# Designing a minibinder against a Leuconostoc bacteriocin immunity protein

Our target was a bacteriocin immunity protein from Leuconostoc: MNRKKTQFWQMVNEIATDSSSDISRQEREILAHANQNMEHGIDDIKVAEDLKYKLSEQFITQGRLSATLVPIQSELLRLYLGYGRRDNISL

Our starting point was a helical minibinder of 91 residues: MSKKEKKRKELRKEVRKAAKAVVRMIREELKGKPISPSIEILESPPSFMKLLDILLMERPDLFLEYSGEEIAEEWKKEAKRLAKALLEALQ

Predicted structure:
Amino acid sequence: MNRKKTQFWQMVNEIATDSSSDISRQEREILAHANQNMEHGIDDIKVAEDLKYKLSEQFITQGRLSATLVPIQSELLRLYLGYGRRDNISL
Amino acid sequence: MSKKEKKRKELRKEVRKAAKAVVRMIREELKGKPISPSIEILESPPSFMKLLDILLMERPDLFLEYSGEEIAEEWKKEAKRLAKALLEALQ
Repeated sequence: MNRKKTQFWQMVNEIATDSSSDISRQEREILAHANQNMEHGIDDIKVAEDLKYKLSEQFITQGRLSATLVPIQSELLRLYLGYGRRDNISL
Repeated sequence: MSKKEKKRKELRKEVRKAAKAVVRMIREELKGKPISPSIEILESPPSFMKLLDILLMERPDLFLEYSGEEIAEEWKKEAKRLAKALLEALQ
């Protein structure tokens, strides 16, 4: 796992474990679940896909994504938007 | 026009731009299949997730300025407009 991905998961862990983080309880649970999967050695691509889906689903159903998590989800997409998922038409 | 209307105009512009990319992505996914883009596909949650991915990658700042409800409302309006245009083009 490269340095940028390692730093990303460190940041996710810091946000999830810092009780002062300005995120909802549901968002904290989503991040904590991703941390547990990473600690248990689940493939980081699979953990990232699940994290993306859960944050997006929460946004669709709840209408909210905490400002703290906007850069998290943006960086998640940047790091894990793989070959073949990029829409060349959108560029 | 009021300040609120001017702010909403920028969101509408960016949602329309992203929605065009969503349509292009869907057309590419359906290429070579006996299925054409439909109202049901455009209004589905997977299409909205494509929109969110595009906006978070290209304009994450919008998620700091607009609520999820505002973004969802603009997407629903645009999806309905595109679905109506597609239906009229088939008649």

Let's begin with the site. The target offered hydrophobic side chains, including Phe59, Ile60, Val70 and Leu77, alongside charged Lys52 and Glu57 and a loop at Gly63. The binder's third helix met this surface with Phe48, Met49, Leu52, Leu56 and Met57, while its Asp53 formed a salt bridge to target Lys52. Its next two helices contributed Phe63, Leu64, Gly68 and Ile71.

Every structure and every change in binding you'll hear about was a computed prediction, and none was checked by experiment. At each step, a script introduced mutations into the best design so far, and only an improvement was carried forward.

Step 1. Following p.Leu52Phe and p.Glu69Gln, the target was predicted to be bound worse than by the starting design. Binder Leu52 had nestled against target Phe59 and Ile60, while binder Glu69 only grazed target Gly63. The variant could not be placed reliably. Perhaps the rigid ring fitted less well than leucine, though the mutations came together.

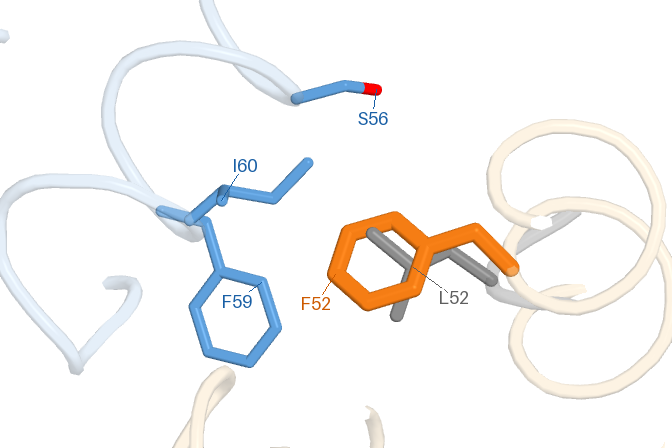
Here is p.Leu52Phe, with the old side chain gray, the new one orange, and target Ser56, Phe59 and Ile60 blue. Here and below, any dashes link polar atoms that lie close in one sampled model; some don't hold up in repeat predictions, and the text doesn't count them.

Step 2. So here's the deal with p.Phe48Leu and p.Pro60Leu: predicted binding was far worse. Binder Phe48 had rested on target Ile60, and binder Pro60 had brushed target Val70 and Ser74. No trustworthy arrangement emerged. Losing the ring may have reduced packing, and replacing proline may have altered the local backbone.

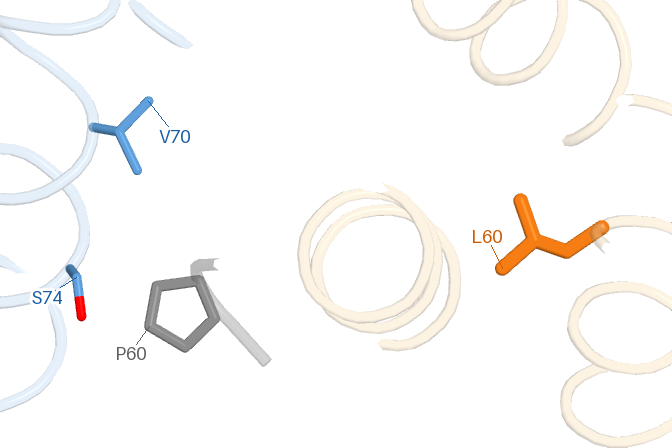
The p.Pro60Leu mutation is overlaid on the earlier pose, beside target Val70 and Ser74.

Step 3. With p.Leu64Asp and p.Gly68Leu, computed affinity was seemingly far lower than that of the best design so far. Binder Leu64 had covered target Ala67 and Val70, and binder Gly68 had shared a backbone hydrogen bond with target Gly63. The new placement was uncertain, but charge against a hydrophobic patch and bulk beside a loop were both plausible costs.

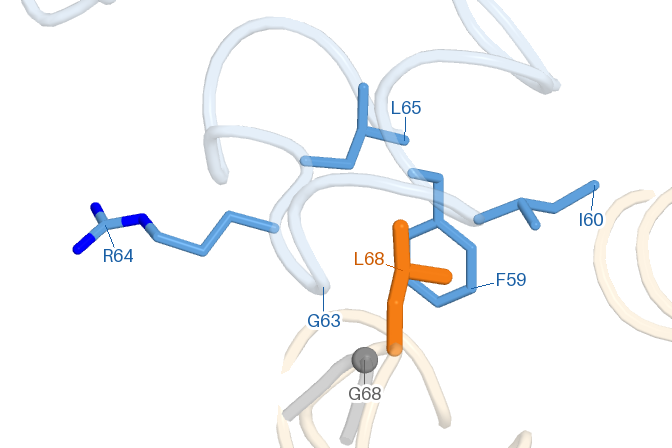
Superimposed on the earlier pose, p.Gly68Leu appears with target Phe59, Ile60, Gly63 and Arg64.

Step 4. After p.Asp53Val and p.Pro60Thr, the target was expected to be held far more weakly. Binder Asp53 had paired with target Lys52 and leaned on target Leu77. Valine could not supply that charge, and threonine lacked proline's backbone constraint. Either might have mattered, and the model offered no dependable complex to inspect.

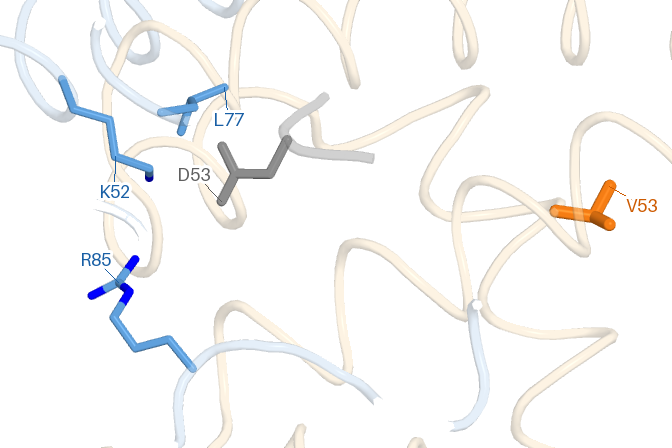
This overlay on the earlier pose shows p.Asp53Val with target Lys52, Leu77 and Arg85.

Step 5. Here's how p.Met25Lys with p.Glu69Gln came out: modelled binding was about the same, so neither was kept. Binder position 25 had no consistent target contact before or after, and position 69 merely lost its glancing touch on target Gly63. That tolerance pointed toward p.Leu52Phe as the likelier problem in step 1.

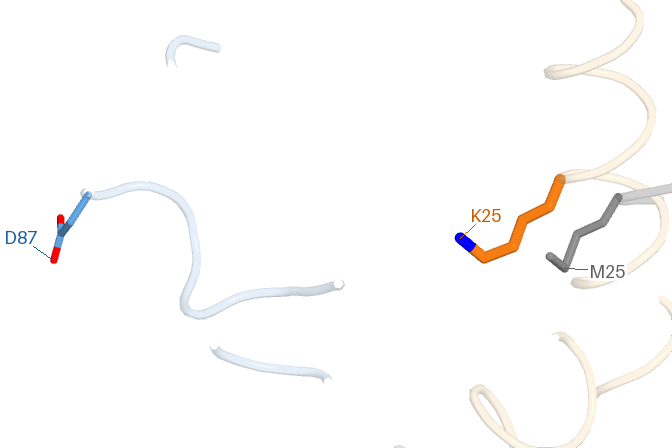
We see p.Met25Lys together with target Asp87.

Step 6. For p.Met25Asn with p.Leu52Phe, predicted affinity appeared lower. Binder Asn25 and Ile54 both picked up target Ile89, but binder Phe52 held no stable contact where leucine had met target Phe59 and Ile60. This second setback with phenylalanine suggested that the spot demanded a particular shape as well as hydrophobicity.

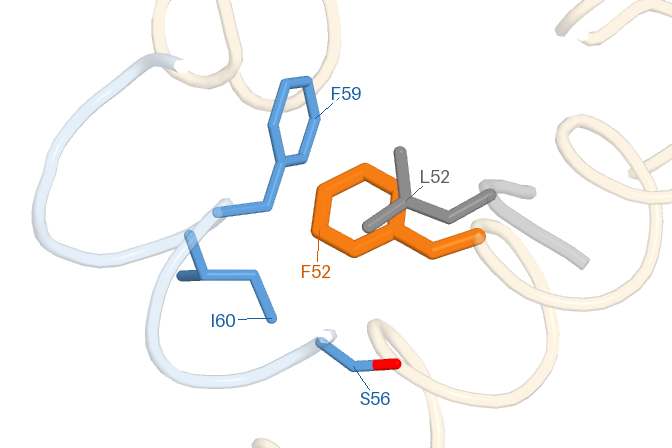
The p.Leu52Phe mutation is drawn beside target Ser56, Phe59 and Ile60.

Step 7. Following p.Phe63Leu and p.Gly68His, the target was predicted to be bound less well. Binder Leu63 kept target Phe59 but lost Val70. Binder His68 preserved the backbone bond to target Gly63, pressed against target Phe59, Ile60 and Gly63, and hydrogen-bonded to the backbone of that Ile60. Notice that added contacts were no guarantee of improvement; accommodating histidine may have disturbed the packing nearby.

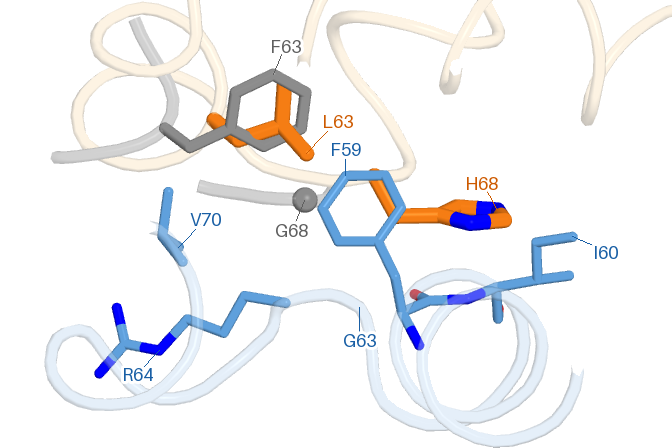
Both p.Gly68His and p.Phe63Leu appear among target Phe59, Ile60, Gly63 and Val70.

Step 8. The story with p.Asp53Ala and p.Leu64Asp was far worse computed binding. Alanine removed the charge that had paired with target Lys52, and aspartate again replaced the leucine facing target Ala67 and Val70. No convincing pose remained, plausibly because an electrostatic and a hydrophobic anchor went at once.

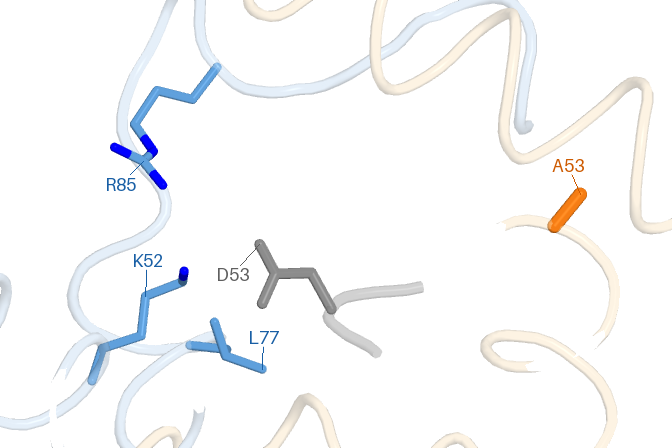
Laid onto the earlier pose, p.Asp53Ala is shown with target Lys52, Leu77 and Arg85.

Step 9. Seemingly, p.Pro60Phe with p.Gly68Pro had far lower affinity in the model. Proline has no backbone amide hydrogen and tends to disrupt helices, so it may have spoiled binder position 68's approach to target Gly63. However, a bulky ring also replaced binder Pro60, and the variant's position on the target was unresolved.

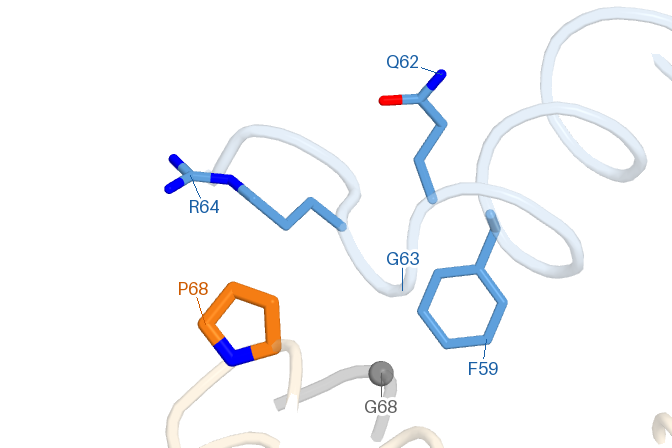
Here p.Gly68Pro is mapped onto the earlier pose, near target Phe59, Gln62, Gly63 and Arg64.

Step 10. After p.Phe48Val and p.Leu64Arg, the target was expected to be bound worse. Binder Val48 still reached target Ile60, and binder Leu52 gained target Ser56. But binder Arg64 only skimmed target Val70 and no longer covered Ala67, consistent with that patch preferring an uncharged partner. The smaller side chain at binder position 48 may also have contributed.

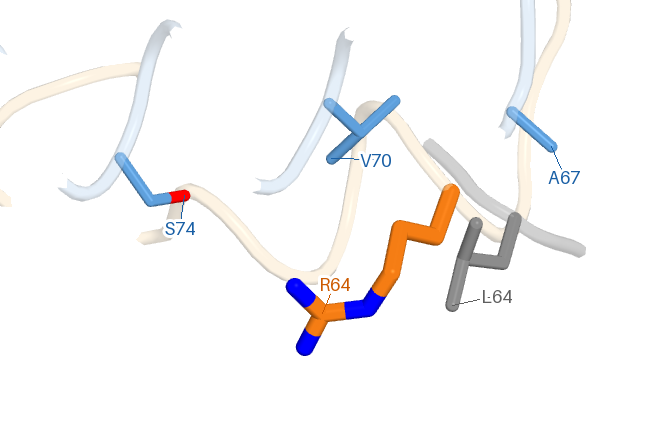
This view shows p.Leu64Arg with target Ala67, Val70 and Ser74.

Step 11. Here's the deal with p.Phe48Tyr and p.Phe63Gln: predicted binding was worse. Both added polarity where binder phenylalanines had faced hydrophobic target residues, Ile60 for the first and Phe59 and Val70 for the second. Burying polar groups without partners is costly, although without a reliable structure that explanation stayed tentative.

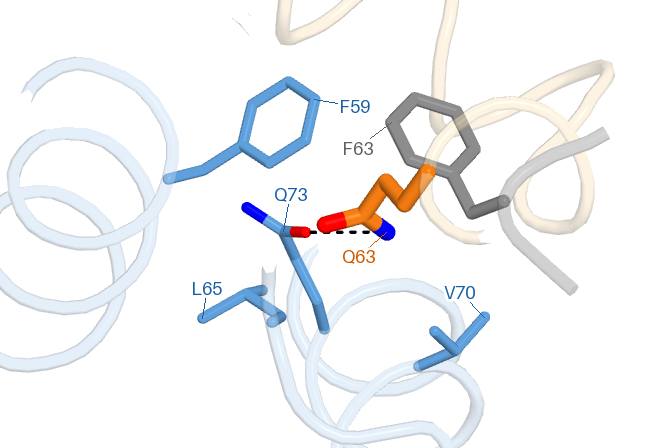
The p.Phe63Gln mutation appears with target Phe59, Leu65, Val70 and Gln73.

Step 12. With p.Met25Ile and p.Phe63Leu, computed affinity appeared higher, and this became the best design so far. Binder Ile25 had no persistent target contact, and binder Leu63 touched target Phe59 and Val70 just as phenylalanine had. So the contacts did not explain the gain, and neither mutation could claim it alone.

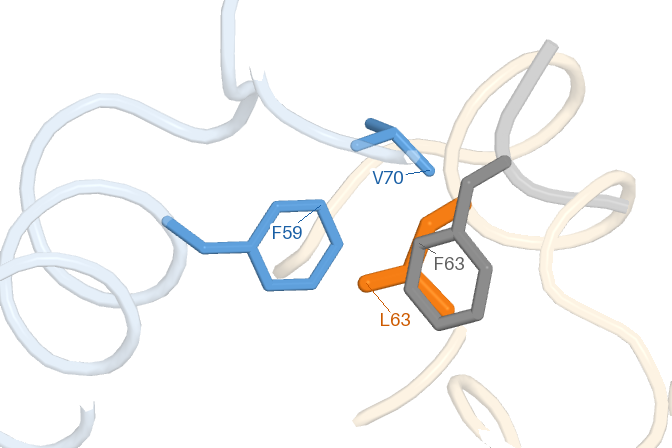
Here is p.Phe63Leu beside target Phe59 and Val70.

Step 13. Following p.Leu52Arg and p.Glu65His, the target was predicted to be bound far worse than by that new best. Binder Glu65 had scarcely met target Arg64, whereas binder Leu52 had sat against target Phe59 and Ile60. A long, charged arginine on that hydrophobic surface was the stronger suspect, but no clear binding mode emerged.

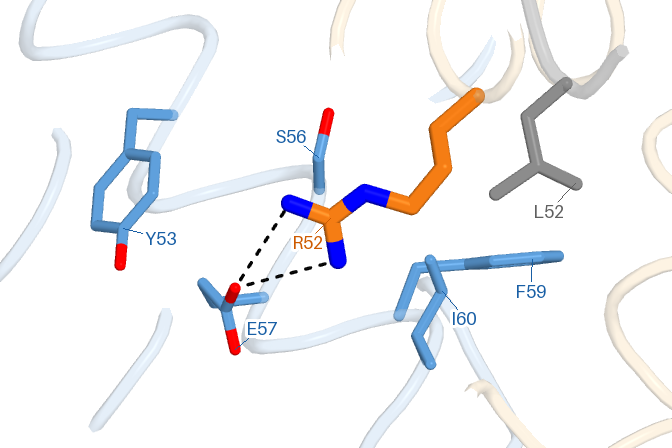
We see p.Leu52Arg with target Tyr53, Ser56, Glu57, Phe59 and Ile60.

Step 14. As for p.Leu64Ile with p.Glu65His, modelled binding was worse. Binder Ile64 retained leucine's backbone hydrogen bond to target Arg64 and its packing against target Ala67 and Val70, while binder His65 remained peripheral. Yet binder Leu63 lost target Val70. Isoleucine branches closer to the backbone, which might have nudged its neighbour.

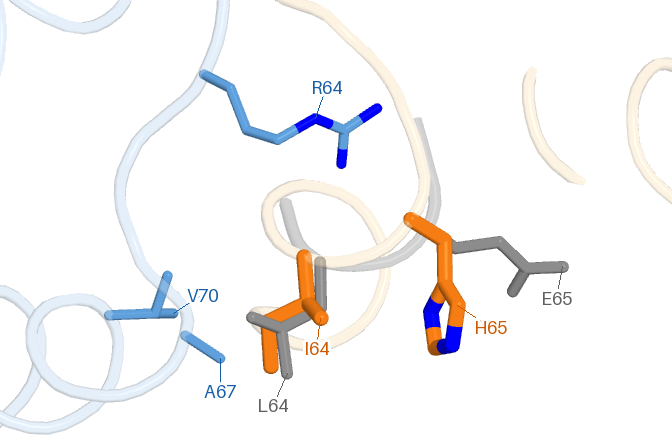
Together, p.Leu64Ile and p.Glu65His are drawn with target Arg64, Ala67 and Val70.

Step 15. For p.Met49His with p.Met57Leu, predicted affinity was seemingly higher, and both were carried forward. In the preceding design, binder Met49 had touched target Tyr53 and Ile60. Histidine kept those, added target Ser56 and Glu57, and hydrogen-bonded to the glutamate, apparently suiting this partly polar surface. Binder Leu57 retained target Leu77 and traded target Gly82 for Arg78. Either mutation, or both, could have helped.

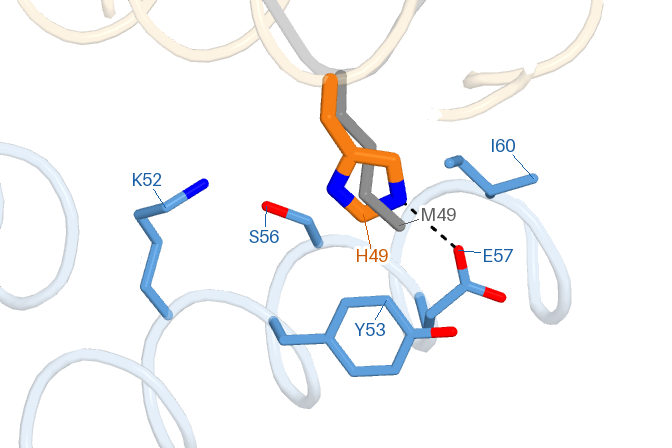
The p.Met49His mutation is shown among target Tyr53, Ser56, Glu57 and Ile60.

Step 16. After p.Ala21Val and p.Arg24His, the target was expected to be bound about as well as before, and neither was retained. Binder Ala21 had contacted target Leu91, and binder Arg24 had lightly touched target Ser90 and Leu91. Neither replacement held a lasting contact, suggesting that those interactions had contributed little.

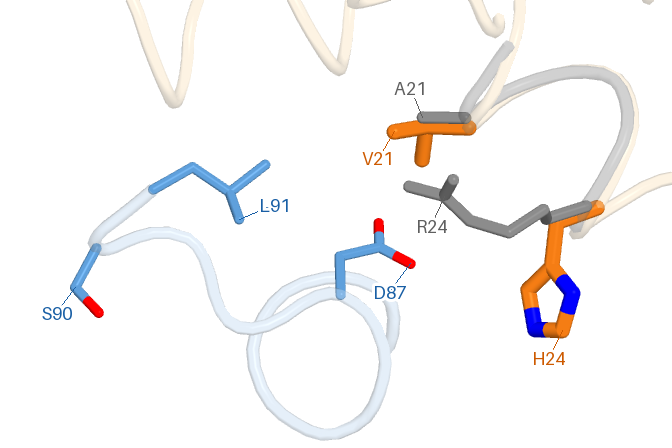
Here p.Arg24His and p.Ala21Val appear with target Asp87, Ser90 and Leu91.

Step 17. So, p.Glu58Lys with p.Leu63Phe: computed binding was about the same, and the best design so far stood. Binder Lys58, Ala21 and Ile54 all gained packing against target Ile89, while the restored binder Phe63 covered target Phe59 and Val70 as leucine had. The mutations might each have been neutral, or might have cancelled out.

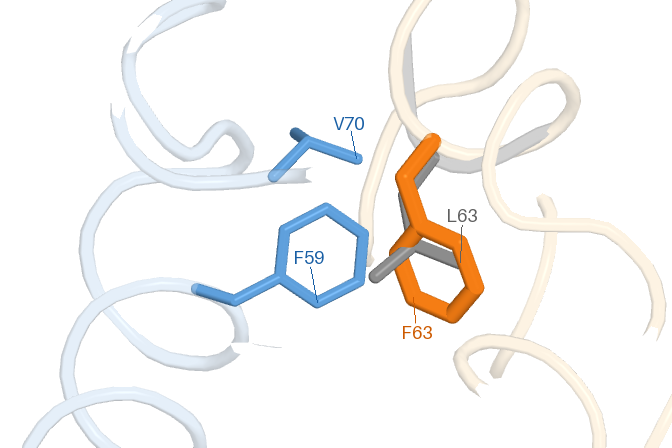
This close-up shows p.Leu63Phe with target Phe59 and Val70.

Step 18. With p.Ile54Val and p.Glu58Lys, predicted affinity appeared higher, and both were kept. Binder position 54 shifted from target Leu91 to Ile89, and binder Lys58 lay against both, where glutamate had only grazed them. Lysine's long hydrocarbon stem may have suited this hydrophobic tail of the target, with the smaller valine making room, but neither mutation was tested alone.

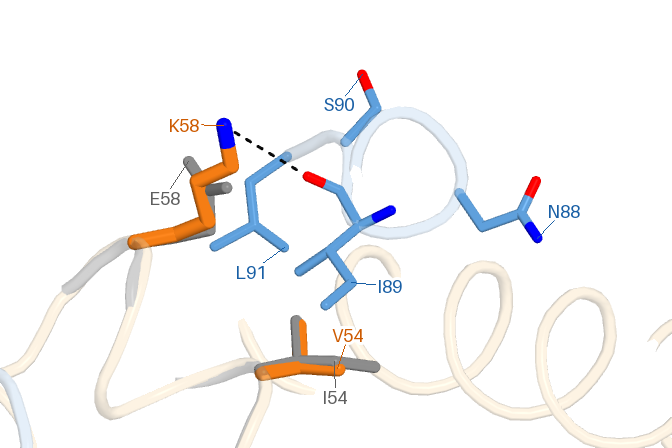
Both p.Glu58Lys and p.Ile54Val are shown beside target Asn88, Ile89, Ser90 and Leu91.

Step 19. Following p.Ile25Glu and p.Leu56Gly, the target was predicted to be bound far worse. By now, binder Ile25 rested against target Tyr83 and Ile89. Binder Leu56 contacted target Gln73 and Leu77, with a backbone hydrogen bond to target Ser74. The variant found no credible placement; presumably the new charge, the missing side chain or glycine's loosening of the helix was responsible.

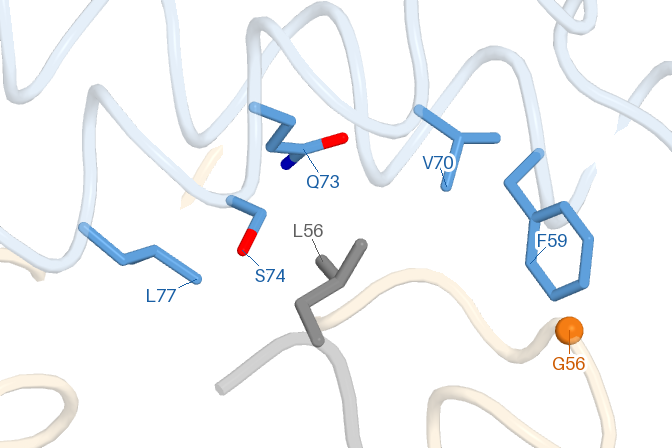
Overlaid on the earlier pose, p.Leu56Gly appears with target Gln73, Ser74 and Leu77.

That left the design from step 18 as the overall best, predicted to bind far better than the start. It carried p.Met25Ile, p.Met49His, p.Ile54Val, p.Met57Leu, p.Glu58Lys and p.Phe63Leu, giving this sequence: MSKKEKKRKELRKEVRKAAKAVVRIIREELKGKPISPSIEILESPPSFHKLLDVLLLKRPDLLLEYSGEEIAEEWKKEAKRLAKALLEALQ

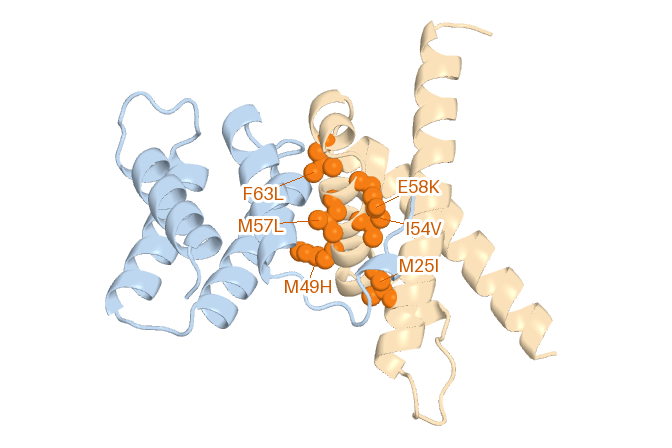
The whole final complex shows the target in pale blue, the binder in pale orange, and side chains changed from the start as orange spheres.

So what did this target want? The predictions favored a closely fitted hydrophobic centre: binder Phe48 and Leu52 on target Ile60, binder Leu52, Leu63 and Ile71 on target Phe59, binder Leu63 and Leu64 on target Val70, and binder Leu56 and Leu57 on target Leu77. Phenylalanine also served at binder position 63.

Around that centre, they favored polar groups with partners: binder Asp53 with target Lys52 and Tyr83, binder His49 with target Glu57, and the backbone of binder Gly68 with target Gly63. At the target's tail, around Ile89 and Leu91, they favored aliphatic surface from binder Ile25, Val54 and Lys58.

Because mutations came in pairs, the warnings remained inferences. On the binder, the predictions disfavored charge at positions 52 and 64, an aromatic ring at 52, loss of the acid at 53, glutamine at 63, and glutamate at 25 combined with glycine at 56. Every variant that replaced its Phe48, Pro60, Leu64 or Gly68 was also predicted to bind worse.